# Substitutions in a minibinder against ribosomal protein bL17

A lone tyrosine stands among the arginines of a mostly helical site on large ribosomal subunit protein bL17, from candidate phyla bacteria.

Target sequence: MRHRKRKVTLDRTAAGRRSLLRNLAVSVILYEKVRTTDARARAIRPIVERLVTLGRSNDLATRRRLLAYLPVKNATKKVIEVLGPRYRDRKGGYLRITKLGQRPGDGASEVQIEFVV

Starting minibinder, 66 residues: MKQGKREKYDVIRRFLEGELSEAEMDRELKRVFDKYPELEYAKYSSDEIAAVLDGKEEELDRLMAQ

Structure prediction before any mutation:
Amino acid sequence: MRHRKRKVTLDRTAAGRRSLLRNLAVSVILYEKVRTTDARARAIRPIVERLVTLGRSNDLATRRRLLAYLPVKNATKKVIEVLGPRYRDRKGGYLRITKLGQRPGDGASEVQIEFVV
Amino acid sequence: MKQGKREKYDVIRRFLEGELSEAEMDRELKRVFDKYPELEYAKYSSDEIAAVLDGKEEELDRLMAQ
Repeated sequence: MRHRKRKVTLDRTAAGRRSLLRNLAVSVILYEKVRTTDARARAIRPIVERLVTLGRSNDLATRRRLLAYLPVKNATKKVIEVLGPRYRDRKGGYLRITKLGQRPGDGASEVQIEFVV
Repeated sequence: MKQGKREKYDVIRRFLEGELSEAEMDRELKRVFDKYPELEYAKYSSDEIAAVLDGKEEELDRLMAQ
């Protein structure tokens, strides 16, 4: 697994900063298990769970809303065709956050955020 | 108005504007979630989801003003 990407974030462009949380959400949807900081996982978990809940609906208005939130075609397709149907009978709680410890460099709490089975 | 969401959006906005590094954003978000544990169960409107996922400072400012 990666990674020693310690200082890249200090050099992020404005576009890179704008996409940080969206790219995390996309990674969680596509890979279903992602390591990130505790703070970022907690920030994005309710948003990703809401997107999965929207993907349980199969009408045009809901699909348009998903594309507006997440203009990444393969992630939107996965929400509608895979994750929505998988969690159709579950009332929330699709994601779990597991603590992995603190990073030595900046001391941030690292976690794994993953879809529950 | 939920003060916890307002503080969360303020941290994100400061990061987007370049006032905070990634590490500083992580520390500030942790403080917000520790102060407002109810945020882990908060429900988000369509506008709030879009503002966070699009990463637009102006949209976050608008939500904080409401």

Every structure here, like every gain, loss or neutral effect, is a computational estimate rather than a measurement. Each mutant is made from and compared with the working design, the best so far, which is initially the starting minibinder.

## E22I

Is E22I predicted to make the binder less sticky toward the target?

Result: Yes, far less sticky. Binder Glu22, in helix 2, forms salt bridges with target Arg12 and Arg40. With isoleucine, no reliable binding pose emerges, plausibly because a hydrocarbon side chain cannot pair with these positive charges.

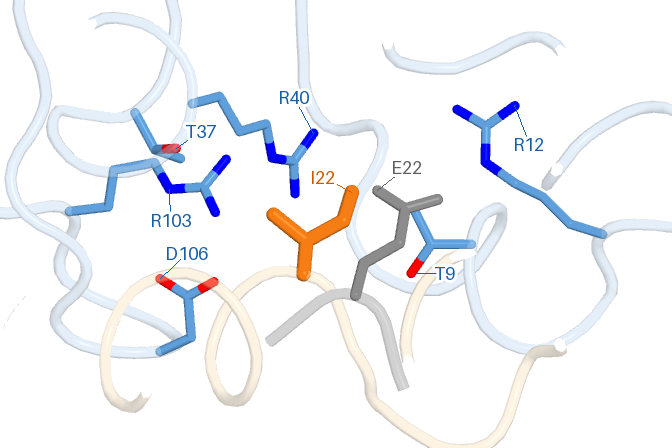
E22I laid onto the earlier pose, with the old side chain gray, the new one orange, and target residues including Arg12 and Arg40 blue. Only one of the repeated predictions is pictured each time, with dashes for its possible hydrogen bonds; a bond that most other predictions lack is treated as absent in the text.

## D34P/D54G/G55S

Would D34P/D54G/G55S likely compromise the binder's hold?

Result: Yes, the predicted hold weakens severely. Binder Asp34 pairs with target Arg42, while binder Asp54 and Gly55 only graze the area around target Arg18. The mutant cannot be placed with confidence. Proline removes a salt bridge and may distort helix 2, though its effect is not isolated.

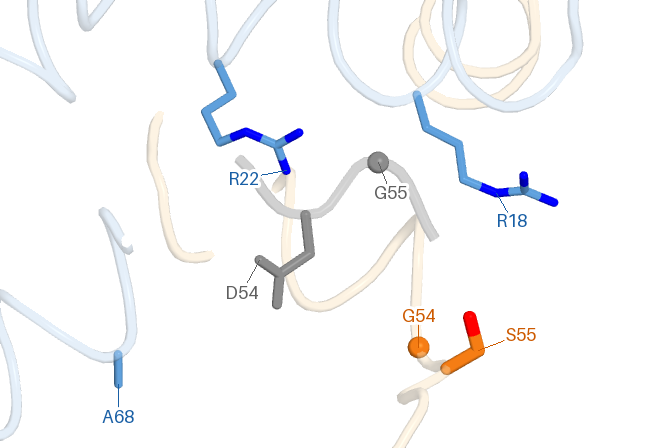
D54G and G55S laid onto the earlier pose, near target Arg18, Arg22 and Ala68.

## F33M/A50G/G55R

What is the expected affinity change for F33M/A50G/G55R?

Result: A large decrease. Binder Phe33 rests against target Arg42 and Ala43, and binder Ala50 against target Tyr69. The mutant's position is uncertain. Losing the ring, loosening helix 4 with glycine, or adding positive charge near target Arg18 could each contribute.

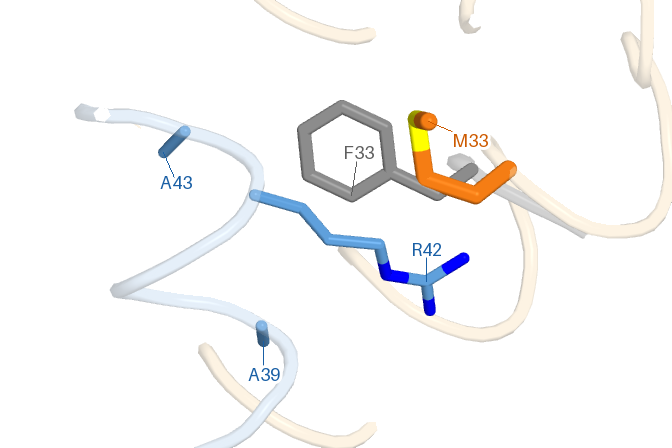
F33M laid onto the earlier pose, near target Ala39, Arg42 and Ala43.

## A50V

After A50V, does predicted binding go down?

Result: No, it goes up instead. Binder position 50, in helix 4, contacts target Tyr69 both before and after. Valine's extra methyl groups may cover the aromatic ring more fully. A50V enters the working design.

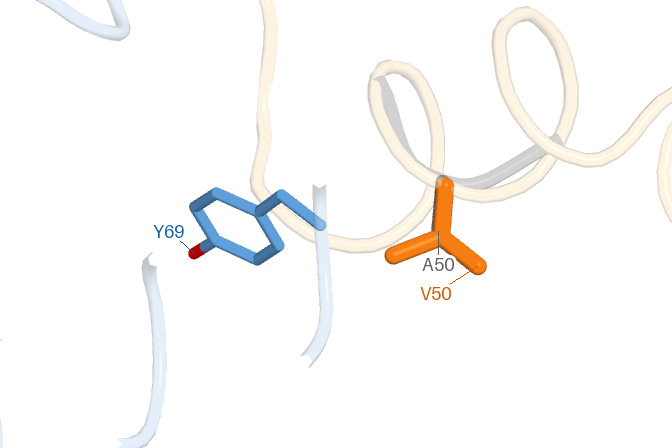
A50V beside target Tyr69.

## Y44W/L53I

Does Y44W/L53I compromise modelled binding?

Result: Yes, greatly. Binder Tyr44, in a loop, lies against target Pro46, and binder Leu53, in helix 4, against target Ile47. The mutant has no dependable pose. Both replacements remain hydrophobic, suggesting a problem of shape: the larger ring, the shifted branch, or both.

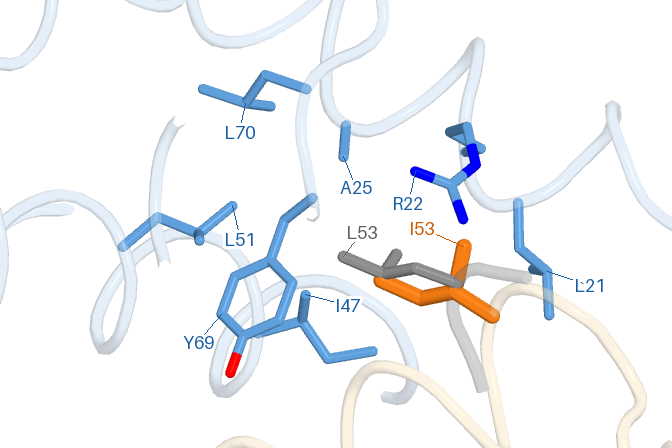
L53I among target residues including Leu21, Ile47 and Tyr69.

## L39F

With L39F, is the binder expected to become less sticky?

Result: Yes, much less. Binder Leu39, in helix 3, has no consistent target contact, so contacts do not explain why the mutant lacks a convincing pose. The bulkier ring might disturb the binder's own packing.

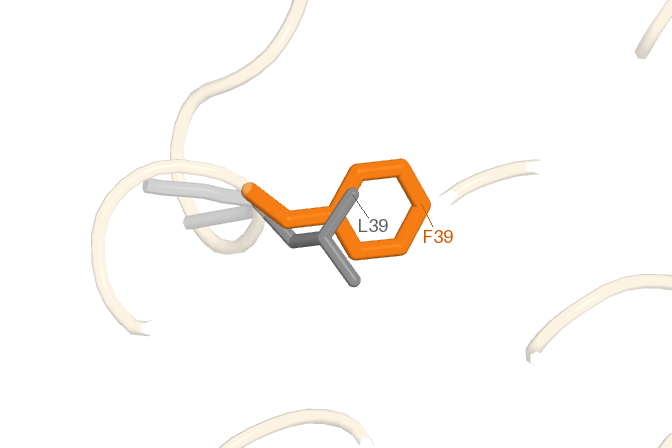
L39F laid onto the earlier pose, with no target residue close enough to draw.

## E17D/K30R/E57F

Is E17D/K30R/E57F likely to loosen the modelled hold?

Result: Yes, drastically. Binder Glu17, in helix 1, leans on target Lys7, whereas binder Lys30 and Glu57 scarcely reach the target. No trustworthy complex emerges. Aspartate keeps the charge with a shorter reach, but these sparse contacts identify no clear cause.

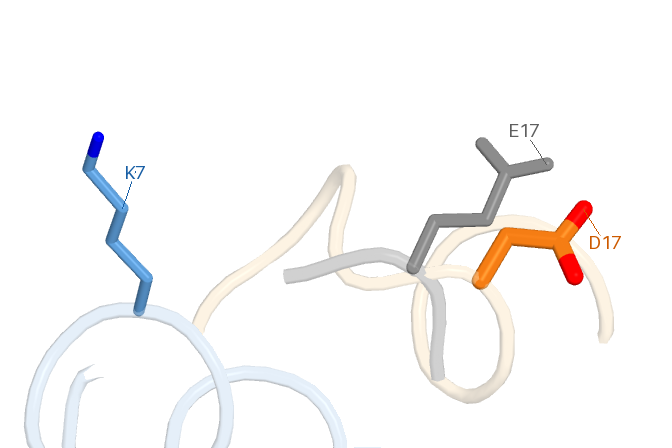
E17D beside target Lys7.

## G18D/A42E/Y44F

How is affinity expected to change with G18D/A42E/Y44F?

Result: It falls sharply. In the binder's loops, Gly18 brushes target Arg17, Ala42 brushes target Pro46, and Tyr44 sits against that proline. The mutant's placement is unresolved. Added acids seem no guarantee of success on a basic surface, although losing glycine's flexibility or tyrosine's hydroxyl could also matter.

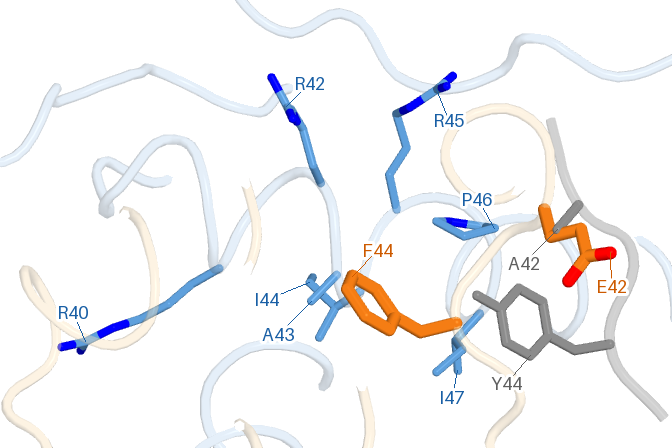
Y44F and A42E laid onto the earlier pose, near target Arg45, Pro46 and Ile47.

## G18E/E40W

Does computed binding drop after G18E/E40W?

Result: Yes, a long way. In the working design, binder Gly18 only skims target Arg17, and binder Glu40, in helix 3, only skims target Arg45. The mutant finds no settled pose. The loop may need glycine, or tryptophan may forfeit longer-range attraction to the arginine.

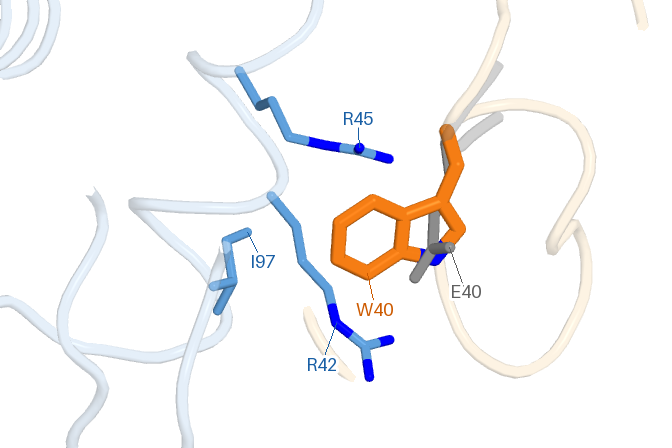
E40W near target Arg42, Arg45 and Ile97.

## Y41K

Is predicted binding compromised by Y41K?

Result: Yes, severely. Binder Tyr41, in helix 3, makes no lasting target contact, yet the mutant cannot be positioned reliably. Contacts leave this unexplained; lysine might weaken the fold or bring unwelcome positive charge toward target Arg45.

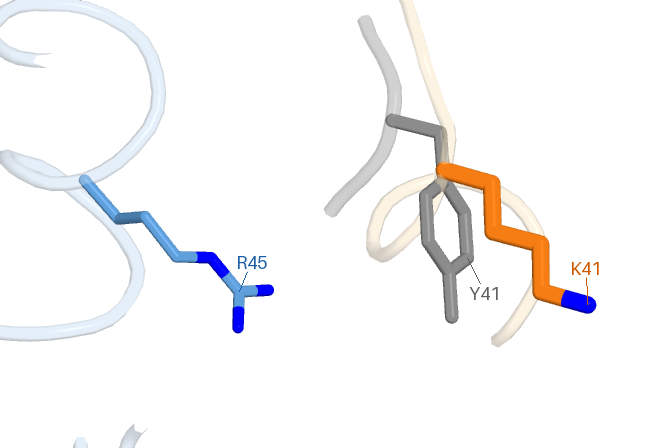
Y41K near target Arg45.

## L29I/E40T

Does L29I/E40T leave the modelled binder less sticky?

Result: Yes, by a wide margin. Binder Leu29, in helix 2, covers target Ala39, and binder Glu40 lies at the fringe of target Arg45. The mutant's contacts are uncertain. Both new side chains branch close to the backbone, which helices tend to disfavor, and threonine also removes a negative charge.

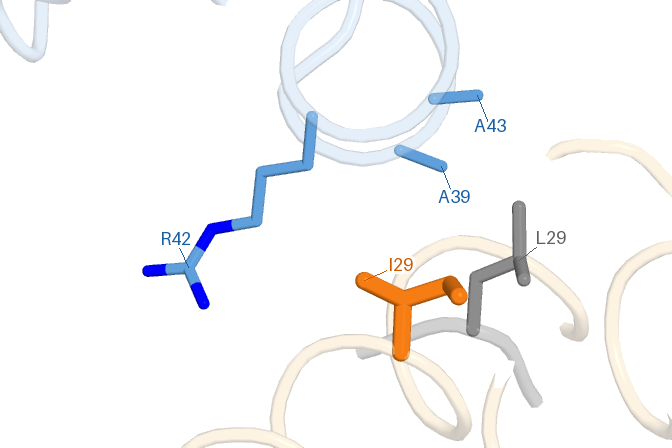
L29I near target Ala39, Arg42 and Ala43.

## E40S/A42L

Would E40S/A42L be expected to weaken the hold?

Result: Yes, greatly. Binder Glu40 and Ala42 make only glancing contact with target Arg45 and Pro46, respectively, and the mutant yields no credible pose. Every mutant lacking Glu40 fares poorly, hinting that its charge matters, but each also carries another substitution.

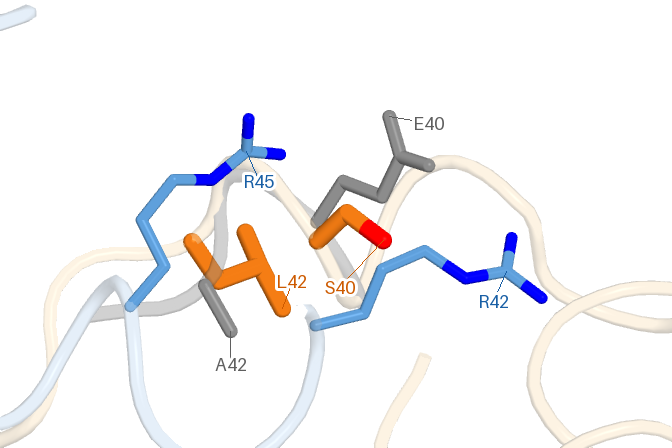
E40S and A42L near target Arg42 and Arg45.

## L53E

What affinity change is predicted for L53E?

Result: A steep decrease. Binder Leu53 makes a hydrophobic contact with target Ile47; with glutamate, the binder has no well-defined position. Burying a charge against this nonpolar patch is probably costly, even with arginines nearby.

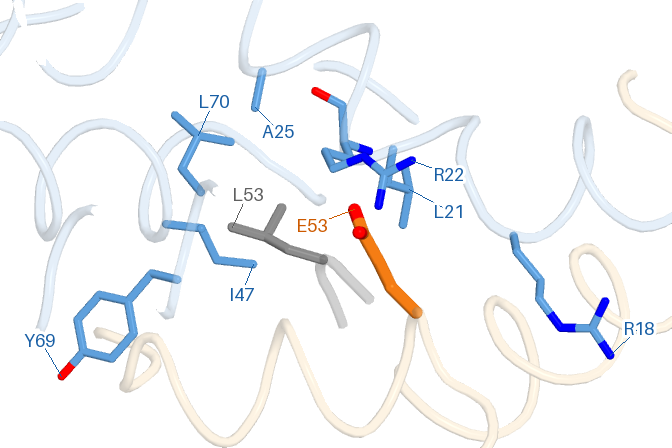
L53E laid onto the earlier pose, near target Leu21, Arg22, Ile47 and Tyr69.

## E17L/V50A/E59L

After E17L/V50A/E59L, does modelled binding decline?

Result: No, it rises. Binder position 17 trades its contact with target Lys7 for a backbone hydrogen bond to target Arg6. Binder Ala50 now hardly meets target Tyr69, and binder position 59, in helix 5, has no steady target contact either way. Elsewhere, binder Tyr44 gains contact with target Ile47.

The leucines may favor their helices or shift how the binder sits, but no substitution can be credited alone. All three enter the working design, undoing A50V.

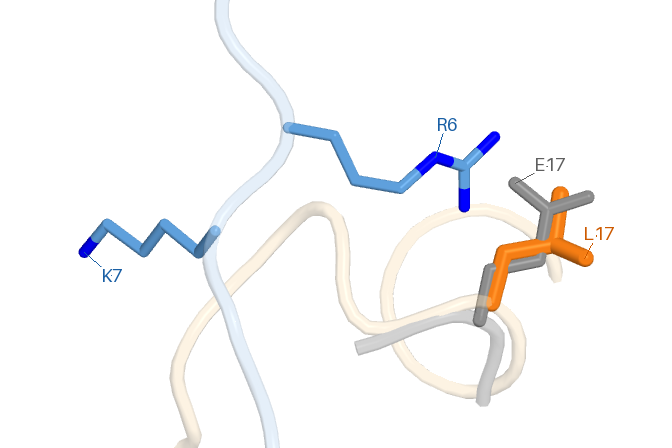
E17L beside target Arg6 and Lys7.

## Y44M/E57P

Does Y44M/E57P compromise computed binding?

Result: It doesn't; it strengthens it greatly. Binder Met44 lies against target Pro46 and Ile47, as tyrosine does before it, and binder position 57, in helix 5, remains without a stable target contact. Binder Lys30 gains contact with target Ser109, though it also nears the like charge of target Arg42, as binder Asp26 does that of target Asp106.

Flexible methionine may fit this nonpolar patch better than a rigid ring, or proline may help set the start of helix 5. The contacts alone do not explain so large a gain. Both substitutions are carried forward.

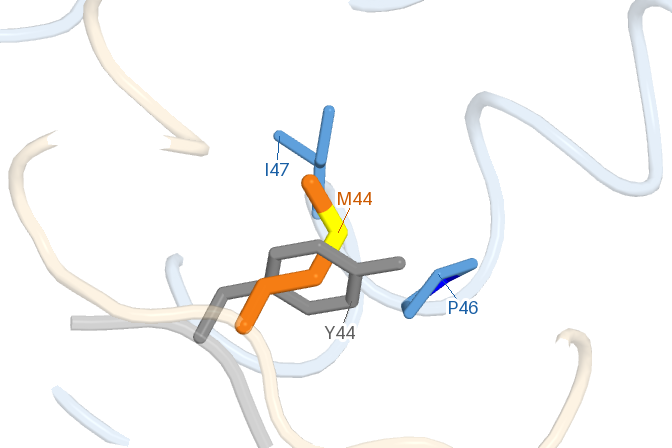
Y44M beside target Pro46 and Ile47.

## F15L/K30R/F33Y

Is the binder predicted to be less sticky with F15L/K30R/F33Y?

Result: No, about equally sticky. Binder Leu15 keeps the backbone hydrogen bond to target Arg17 but loses phenylalanine's packing against target Arg17 and Leu20. Binder Arg30 turns the contact with target Ser109 into a hydrogen bond, while staying near positive target Arg42. Binder Tyr33 loses contact with target Ala43 but adds a hydrogen bond to the backbone of target Arg42. New polar bonds may offset the lost packing. The working design stays unchanged.

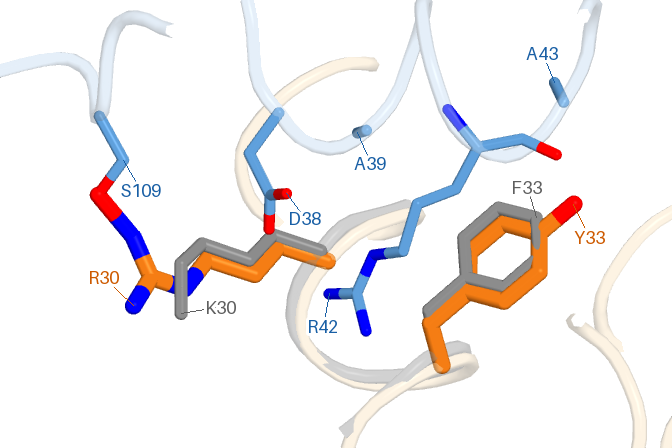
K30R and F33Y near target residues including Arg42, Ala43 and Ser109.

## What this target wants from a binder

The best design overall is E17L/Y44M/E57P/E59L, with a confidently modelled interface and far better predicted binding than the start.

Final sequence: MKQGKREKYDVIRRFLLGELSEAEMDRELKRVFDKYPELEYAKMSSDEIAAVLDGKPELLDRLMAQ

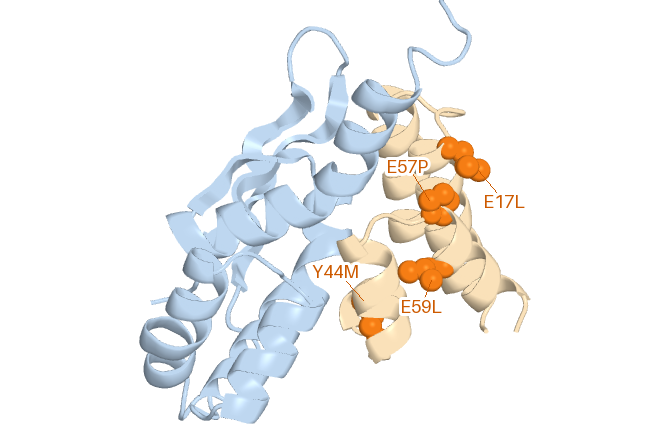
The whole final complex, with the target pale blue, the binder pale orange and side chains that differ from the start as orange spheres.

The predictions favor acids placed directly opposite the target's arginines. Binder Glu22 pairs with target Arg40, binder Asp26 with target Arg40 and Arg103, binder Asp34 with target Arg42, and binder Glu40 with target Arg42 and Arg45. Of these acids, only Glu22 is tested alone.

They also favor well-fitted nonpolar side chains. The binder's Met44, Ile49, Val52 and Leu53 gather around target Ile47, while binder Ile49 and Leu53 also meet target Tyr69, which hydrogen-bonds to binder Ser46. Binder Ile12 and Phe15 cover target Leu21 and Leu20, and binder Leu29 and Phe33 cover target Ala39 and Ala43.

On the binder, the predictions disfavor replacing the acid at 22 with a hydrophobe, putting an acid at 53, and making L39F or Y41K, even though neither of those positions steadily touches the target. Mutants that replace Gly18, Glu40 or Ala42 also fare poorly, although accompanying substitutions leave the cause open.